The target is an ASCH domain-containing protein from Levilactobacillus: MTTTQMKLAADQFDLMAAGTKTIEIRLHDPKRQAIQVGDTIRFVNLANASQVLDKPVRGYRLFPTFAALYQAYSPVSVGSQPTDSVAQMVQATYTIYTPEQERRWGVMAIEV

The starting antibody Fv, numbered sequentially along each chain, is: VH: QITLKESGPTLVKPTQTLTLTCTVSGFSLTTTDVHWIRQPPGKALEWLGVILKEGSKDYNAAFMSRLTITKDNSKNQVVLTMNNMDPVDTATYYCARLSLAYDGFDYWGQGTLVTVSS VL: DIQMTQSPSSLSASVGDRVTITCKASQDIDSELAWYQQKPGKAPKLLIYDALTRYTGVPDRFSGSGYGTDFTFTISSLQPEDIATYFCQQINLPPYTFGQGTKLEIK

The two are predicted to dock like this:
């Protein structure tokens, strides 16, 4: 069992701390491929590095695309607004990741 | 098609205030943090500070007495203001985006050289 | 602040050579280290993130290794287009500090 450190934007950090956001979404790149159920993720608040939140990895799911992932979880659970559509969430995600990266690595939903 | 571009004066006199503007395209300032980084000629890059997507700021302590970063989300502009310029502040100034997924600066502006001389 | 000490400051090698650059952090930064290539008059380009992982479009000859405080960047077979200055950067704790750079020249 290991601890992996990952950064969160302040709004996503707050949602996770409140228990509203239970799913963190990342590419399934080599760092995430090393994550196992029972590991701890230390989330660091990007707005205040002294604020950390340790979450156990309760499970994870792999998807070929962000669209497939967003269809499997409620918008609230992934830290989005209740009224956000899958298309809206995918479009916002492509400002962070590229479709090439999505094809190369696939997508990981980390359940915490 | 994500771009950042720095603009502003290329020559500043000692004691004057530098104002640089970073104009962004391909993403929203309401979803992304923007950082300022400079590079004196032939020297290491220096991280200056960041304005976060929600508007809070974090400055390198070495510069914080002279440094202000602001933004206008509707104009896609982030503004660096640095007071009391000195010849040692001569550098290429960059704005850049930190990718939370990569823990790295994946998009940089082309940079603008600011020369501080009498 | 976390200090990043990079070595060597400059390096001259032949096409086809294996090139190794090291970076040492003044405290444990886990794997939160990036490597950049910078050509004259250009902004840095991200090559390696999270100490180990190549950024999109980066050729296989570039690699990174290390954990904690000691990190290594390797070019397995130097190419003419690899003339540049290379920097490490820690992204563990603000201010996000850079190594002083390694200027790579080809013989």
């Amino acid at each position: 069992m290991t601890t992996t450190q990952m950064k969160l934007a302040a709004d996503q950090f707050d949602l996770m701390a409140a228990g509203t956001k239970t799913i963190e979404i990342r590419l399934h790149d080599p760092k995430r491929q090393a994550i196992q159920v029972g590991d701890t993720i230390r989330f660091v608040n990007l707005a205040n590095a002294s604020q950390v939140l340790d979450k156990p990895v309760r499970g994870y799911r792999l998807f070929p695309t962000f669209a497939a992932l967003y269809q499997a979880y409620s918008p609230v659970s992934v830290g989005s607004q209740p009224t956000d559509s899958v298309a809206q969430m995918v479009q916002a995600t492509y400002t962070i990741y590229t479709p090439e990266q999505e094809r190369r690595w696939g997508v990981m939903a980390i359940e915490v | 098609q994500i771009t950042l571009k720095e603009s502003g004066p290329t020559l500043v006199k000692p004691t004057q205030t530098l104002t640089l503007t970073c104009t962004v395209s391909g993403f929203s300032l309401t979803t992304t943090d923007v950082h300022w980084i400079r590079q004196p000629p032939g020297k290491a890059l220096e991280w200056l500070g960041v304005i976060l997507k929600e508007g809070s700021k974090d400055y390198n302590a070495a510069f914080m007495s002279r440094l202000t970063i602001t933004k206008d989300n509707s104009k896609n502009q982030v503004v660096l203001t640095m007071n009391n310029m000195d010849p040692v502040d001569t550098a290429t100034y960059y704005c850049a985006r930190l990718s939370l997924a990569y823990d790295g600066f994946d998009y940089w502006g082309q940079g603008t050289l600011v020369t501080v001389s009498s | 602040d976390i200090q990043m000490t990079q070595s060597p400051s400059s390096l001259s090698a032949s096409v086809g050579d294996r090139v190794t650059i090291t970076c040492k952090a003044s405290q444990d930064i886990d794997s939160e280290l990036a490597w950049y290539q910078q050509k004259p008059g250009k902004a840095p380009k991200l090559l390696i993130y999270d100490a180990l992982t190549r950024y999109t479009g980066v050729p296989d000859r570039f690699s990174g290794s290390g954990y904690g405080t000691d990190f290594t960047f390797t070019i397995s077979s130097l190419q003419p287009e690899d003339i540049a200055t290379y920097f490490c950067q820690q992204i563990n704790l603000p201010p996000y500090t850079f190594g002083q750079g390694t200027k790579l020249e080809i013989k």

All structures and outcomes here are computed rather than measured, so real binding may differ.

The first design combines heavy E54Q with light T53N/Y55E, and is predicted to bind worse than the start. It removes a negative charge from CDR-H2 and adds one to CDR-L2. Neither antibody can be placed reliably on the target, so contacts cannot explain the drop. The start remains the parent, the design that new mutations are made on.

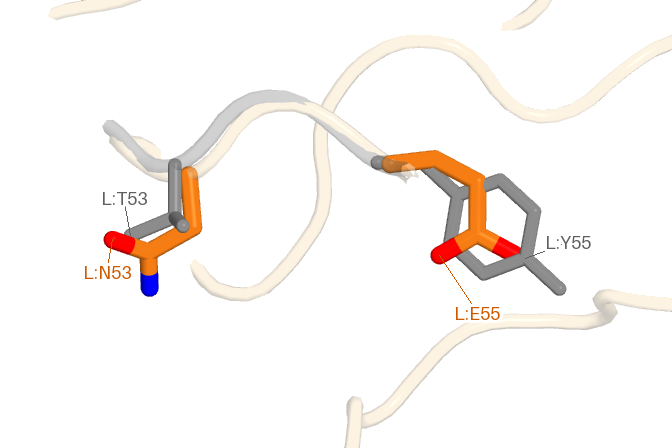
Light T53N/Y55E, with the parent overlaid on the new pose, old side chains in gray and new ones in orange; target residues, blue in other close-ups, are too distant to draw. In every panel, a dashed line is a polar contact in that particular model; the description keeps to bonds found in a majority of the models.

Heavy L52F with light L52D/T53S also comes out behind in the prediction. CDR-H2 gains an aromatic ring while CDR-L2 becomes more polar, but the pose stays uncertain and the effects cannot be separated.

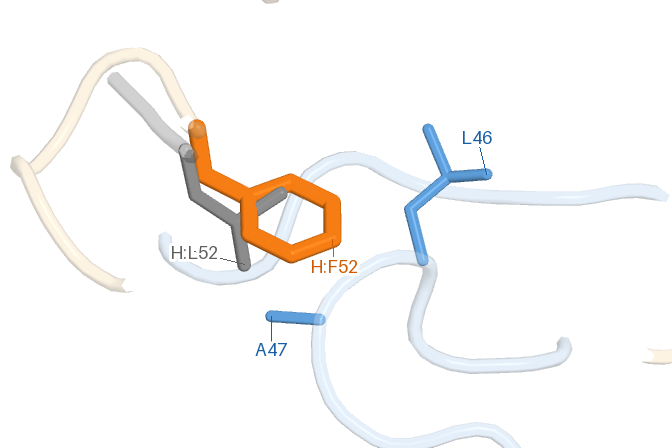
Heavy L52F beside target L46 and A47.

Light Y49F lowers predicted affinity. This framework mutation removes only a hydroxyl group, which suggests the hydroxyl is useful, though there is no dependable pose to show how.

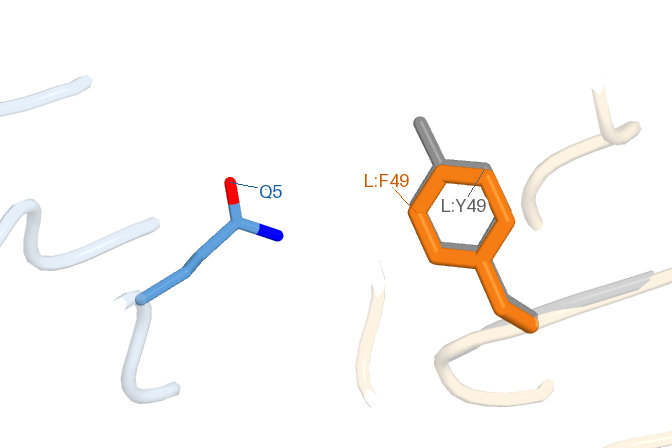
Light Y49F and target Q5, with the parent overlaid on the new pose.

Heavy D33S is predicted to bind worse as well. It replaces an acid in CDR-H1 with a small neutral side chain, and where the antibody sits remains unresolved.

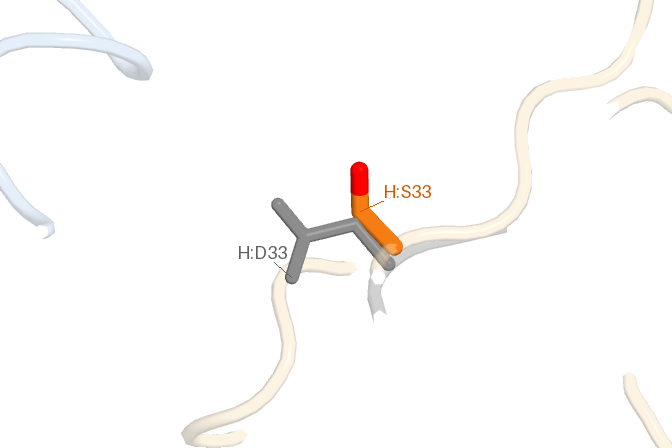
Heavy D33S, with the parent overlaid on the new pose and no target residue near enough to draw.

With heavy R97F and light E32S/T53F, predicted affinity is again lower. Removing charges from CDR-H3 and CDR-L1 and adding aromatic surface yields no convincing pose, so the start is still the parent.

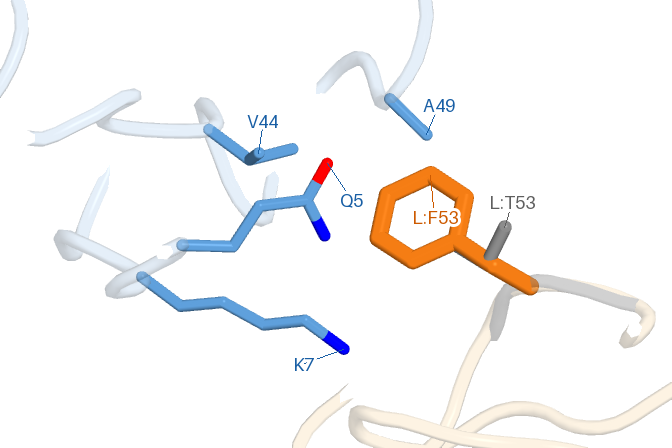
Light T53F and target Q5, K7, V44 and A49, with the parent overlaid on the new pose.

Heavy L52F/K53R with light D30S comes out far ahead in the prediction and becomes the parent. The antibody now has a well-defined pose. In CDR-H2, heavy F52 rests against target L46 and A47, a nonpolar stretch of loop that suits an aromatic ring, and heavy R53 lies against target A9. Light S30 makes no consistent contact. Heavy L52F also appeared in an earlier design that fell behind, so the ring does not guarantee a gain, and the credit belongs to the combination.

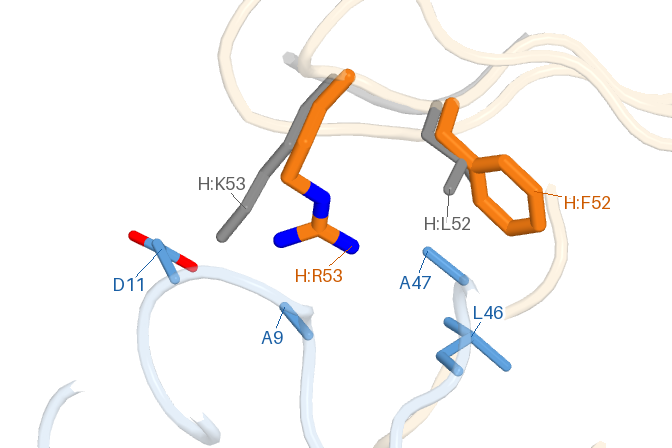
Heavy L52F/K53R with target A9, D11, L46 and A47.

Heavy A101N, in CDR-H3, is predicted to bind better and is carried forward. The alanine touched target Y97. Asparagine keeps that contact, reaches target R26 and L27, and hydrogen bonds to target D29 and the backbone of L27. A backbone hydrogen bond to target R32 appears too. The gain belongs to this mutation alone, probably because the amide finds polar partners that a methyl group cannot use.

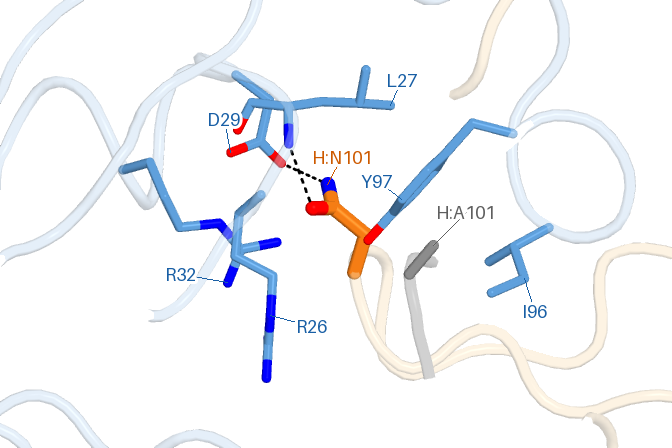
Heavy A101N among target R26, L27, D29, R32 and Y97.

Heavy R53L/N101V with light Y96F has far lower predicted affinity. In the parent, heavy R53 forms a salt bridge with target D11, whereas leucine merely grazes target A9. Heavy V101 retains the contact with target Y97 and the backbone bond to R32, but loses the amide's hydrogen bonds. Light residue 96 only brushes target L46 either way. The lost polar interactions are the likely cost, and the parent stays.

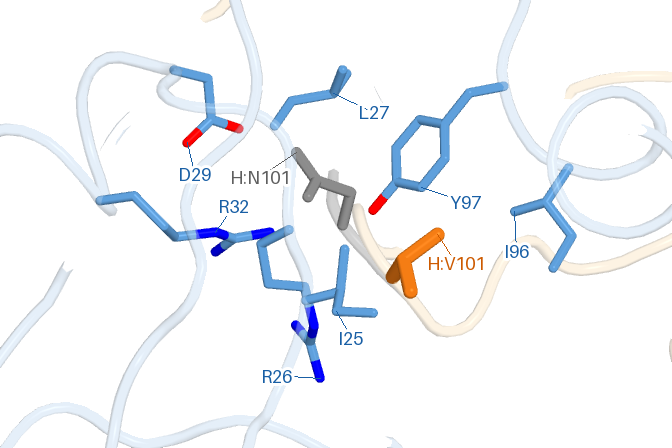
Heavy N101V among target R26, L27, D29, R32 and Y97.

Heavy T32H/F52W/L98Y/N101A comes out ahead in the prediction and takes over as parent. Heavy Y98 sits against target L46, which the leucine hardly reached, and heavy W52 covers target L46 and A47 with a larger ring. Heavy H32 picks up faint contact with target T95 and I96. Elsewhere, heavy L100 meets target K7, light E32 meets target Q5, and light S31 hydrogen bonds to target K31.

There are losses too. Returning to heavy A101 gives up the asparagine's hydrogen bonds, and heavy R97 loses its bonds to the backbone of target T95 and I96. Better packing may outweigh them, but nothing here shows that the alanine itself helps.

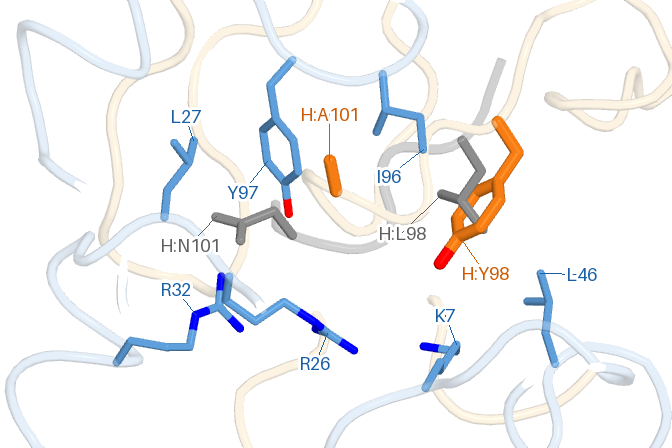
Heavy L98Y/N101A with target K7, R26, L27, R32, L46 and Y97.

Heavy D33F/D58E/D103I with light L93V is predicted to bind far worse, and the pose becomes uncertain. Heavy D103 formed a salt bridge with target K7, which isoleucine cannot do, while the other mutated residues made only glancing contact. Losing that charge pair is a plausible cause, though it is not tested alone.

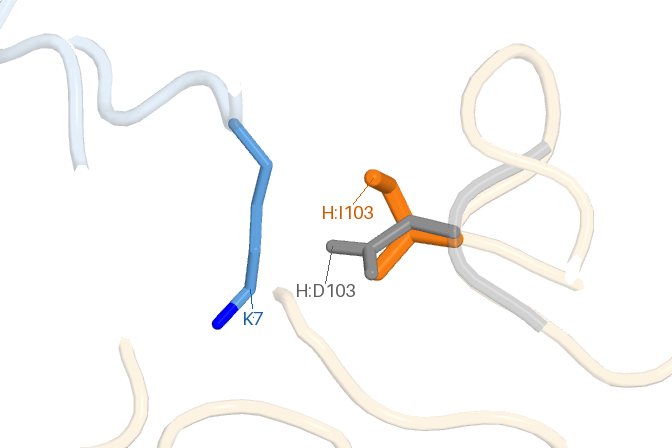
Heavy D103I beside target K7.

Heavy T31F/R53N/A101R also falls far behind in the prediction, with no reliable pose. Heavy T31 and R53 only skimmed the target in the parent, while heavy A101 lay against target Y97. Arginine may be too long for a space that accepts alanine and asparagine, or its charge may be unwelcome near target R26 and R32.

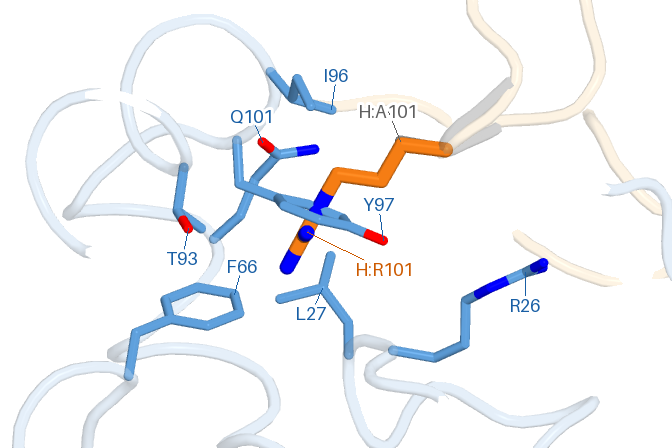
Heavy A101R overlaid on the parent's pose, near target R26, L27, I96 and Y97.

Heavy E54Y/Y102N with light S31Q has higher predicted affinity and becomes the parent. Heavy E54 scarcely reached target A10 and A47, whereas tyrosine lies against A10 and hydrogen bonds to target D11. Swapping an acid for a hydrogen bond donor near that aspartate may drive the gain. Heavy N102 gives up the old tyrosine's packing and hydrogen bond with target Q101. Light Q31 packs against target K31 in place of the serine's hydrogen bond, and light L52 gains contact with target P30.

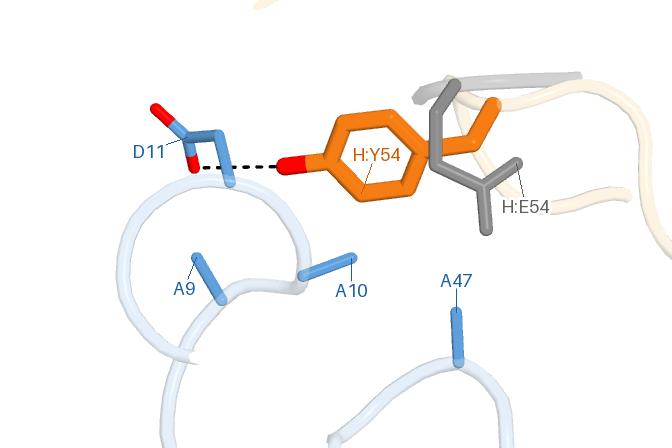
Heavy E54Y with target A9, A10, D11 and A47.

Heavy Y54W/Y98W/L100T with light E32D is predicted to bind far worse. The tryptophans touch more of the target, but heavy W54 lacks the hydrogen bond to target D11. Target K7 loses its packing with heavy residue 100 and its salt bridge with heavy D103, although light D32 still bonds to target K7 and Q5. Heavy W52 also slips off target A47. Extra aromatic surface does not appear to repay these losses.

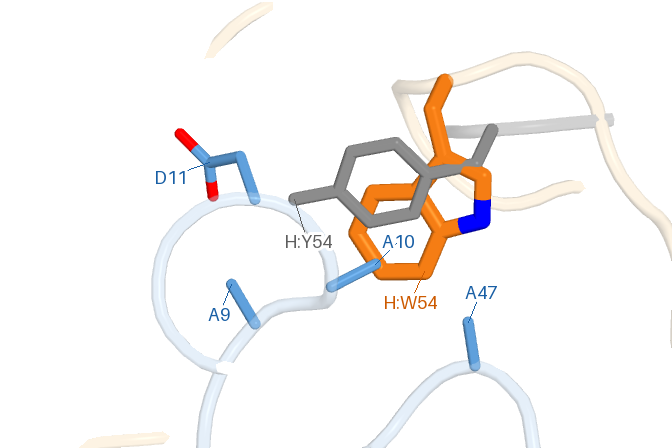
Heavy Y54W with target A9, A10, D11 and A47.

For heavy Y54F/D58P/D103N with light Q31R, predicted affinity is much lower. Heavy F54 has no hydroxyl to offer target D11 and, like heavy P58 and light R31, makes no lasting contact. Heavy N103 reduces the salt bridge with target K7 to a hydrogen bond. Light chain contacts rearrange too, with light E32 leaving target Q5 and pairing with target K31, evidently without making up the difference.

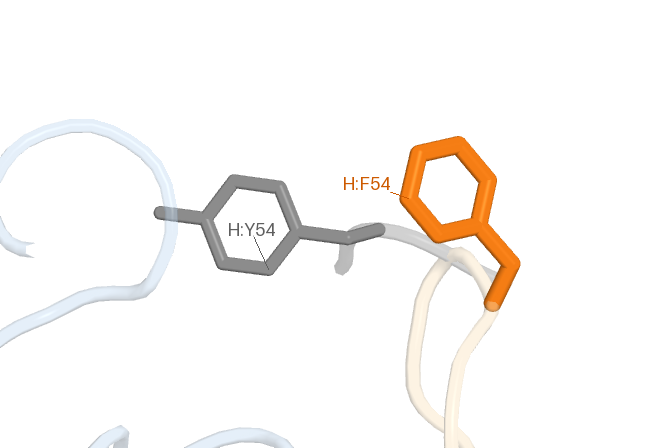
Heavy Y54F, with the parent overlaid on the new pose and no target residue near enough to draw.

Heavy Y54N with light D50W/Y55N comes out far behind in the prediction. Light D50 formed salt bridges with target K31 and R32. Tryptophan still leans on K31 and removes a like-charge approach to target D29, but forfeits those bridges. Heavy N54 keeps target A10 without bonding to D11, light N55 loses a faint contact with target R104, and heavy D103 loses its bridge to target K7. The missing charge pairs probably contribute to the drop.

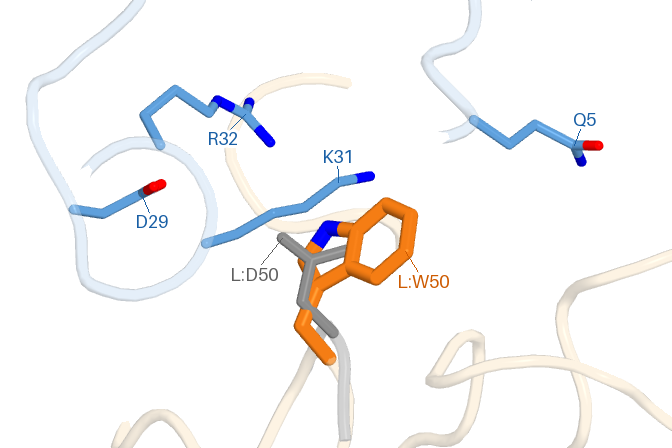
Light D50W with target Q5, D29, K31 and R32.

Heavy W52Y/Y54N/N102Q/D103E is predicted to bind much worse. Heavy Y52 and Q102 make much the same contacts as before, but heavy N54 again loses the bond to target D11. Heavy E103 keeps its charge yet pairs with target K31 instead of K7, suggesting that side chain length matters here. A salt bridge between heavy R53 and target D11 returns without rescuing the design.

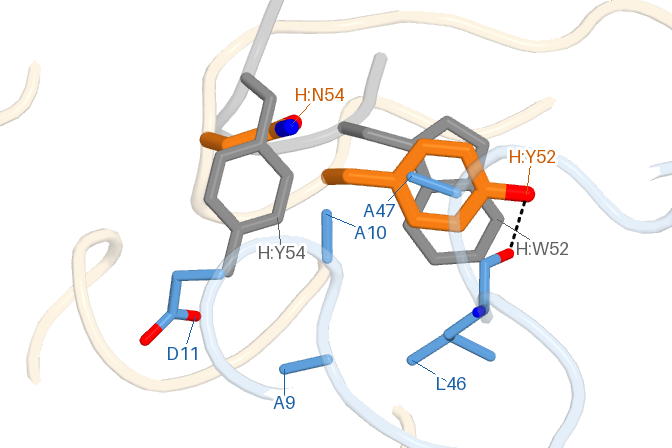
Heavy W52Y/Y54N with target A9, A10, D11, L46 and A47.

The best design overall is the one that introduced heavy E54Y/Y102N and light S31Q. It differs from the start by heavy T32H/L52W/K53R/E54Y/L98Y/Y102N and light D30S/S31Q, and is predicted to bind far better, with a confidently modelled interface.

Its sequence is: VH: QITLKESGPTLVKPTQTLTLTCTVSGFSLTTHDVHWIRQPPGKALEWLGVIWRYGSKDYNAAFMSRLTITKDNSKNQVVLTMNNMDPVDTATYYCARYSLANDGFDYWGQGTLVTVSS VL: DIQMTQSPSSLSASVGDRVTITCKASQDISQELAWYQQKPGKAPKLLIYDALTRYTGVPDRFSGSGYGTDFTFTISSLQPEDIATYFCQQINLPPYTFGQGTKLEIK

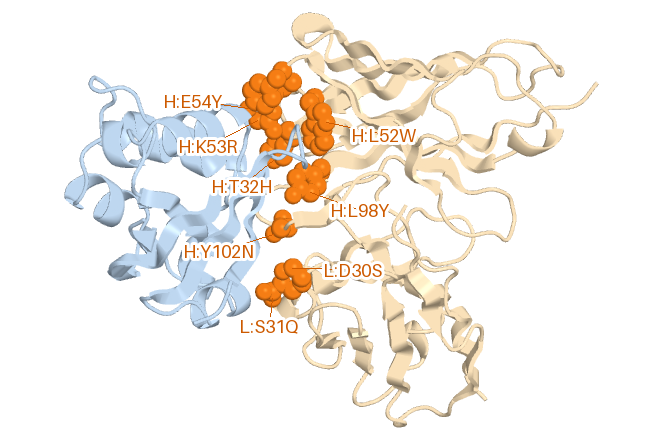
The whole final complex, with the target in pale blue, the antibody in pale orange and side chains that differ from the start as orange spheres.

Against this target, the predictions favor aromatic packing beside well-placed acids. Heavy W52 and Y98 cover target L46, and heavy Y54 offers both a ring for target A10 and a hydroxyl for D11. Target K7 is held by heavy D103 and light E32, with nonpolar heavy L100 alongside, while light D50 pairs with target K31 and R32. Light L52 and T53 extend the packing over target P30. Heavy position 101 suits a compact residue: alanine fits against target I96 and Y97, and asparagine came out ahead when tested alone in an earlier parent.

The predictions disfavor designs that remove or resize those acids, replace heavy Y54, or put arginine at heavy 101. Those mutations always came with others, so their individual costs are uncertain, but the pattern favors keeping specific salt bridges and hydrogen bonds over simply adding bulk.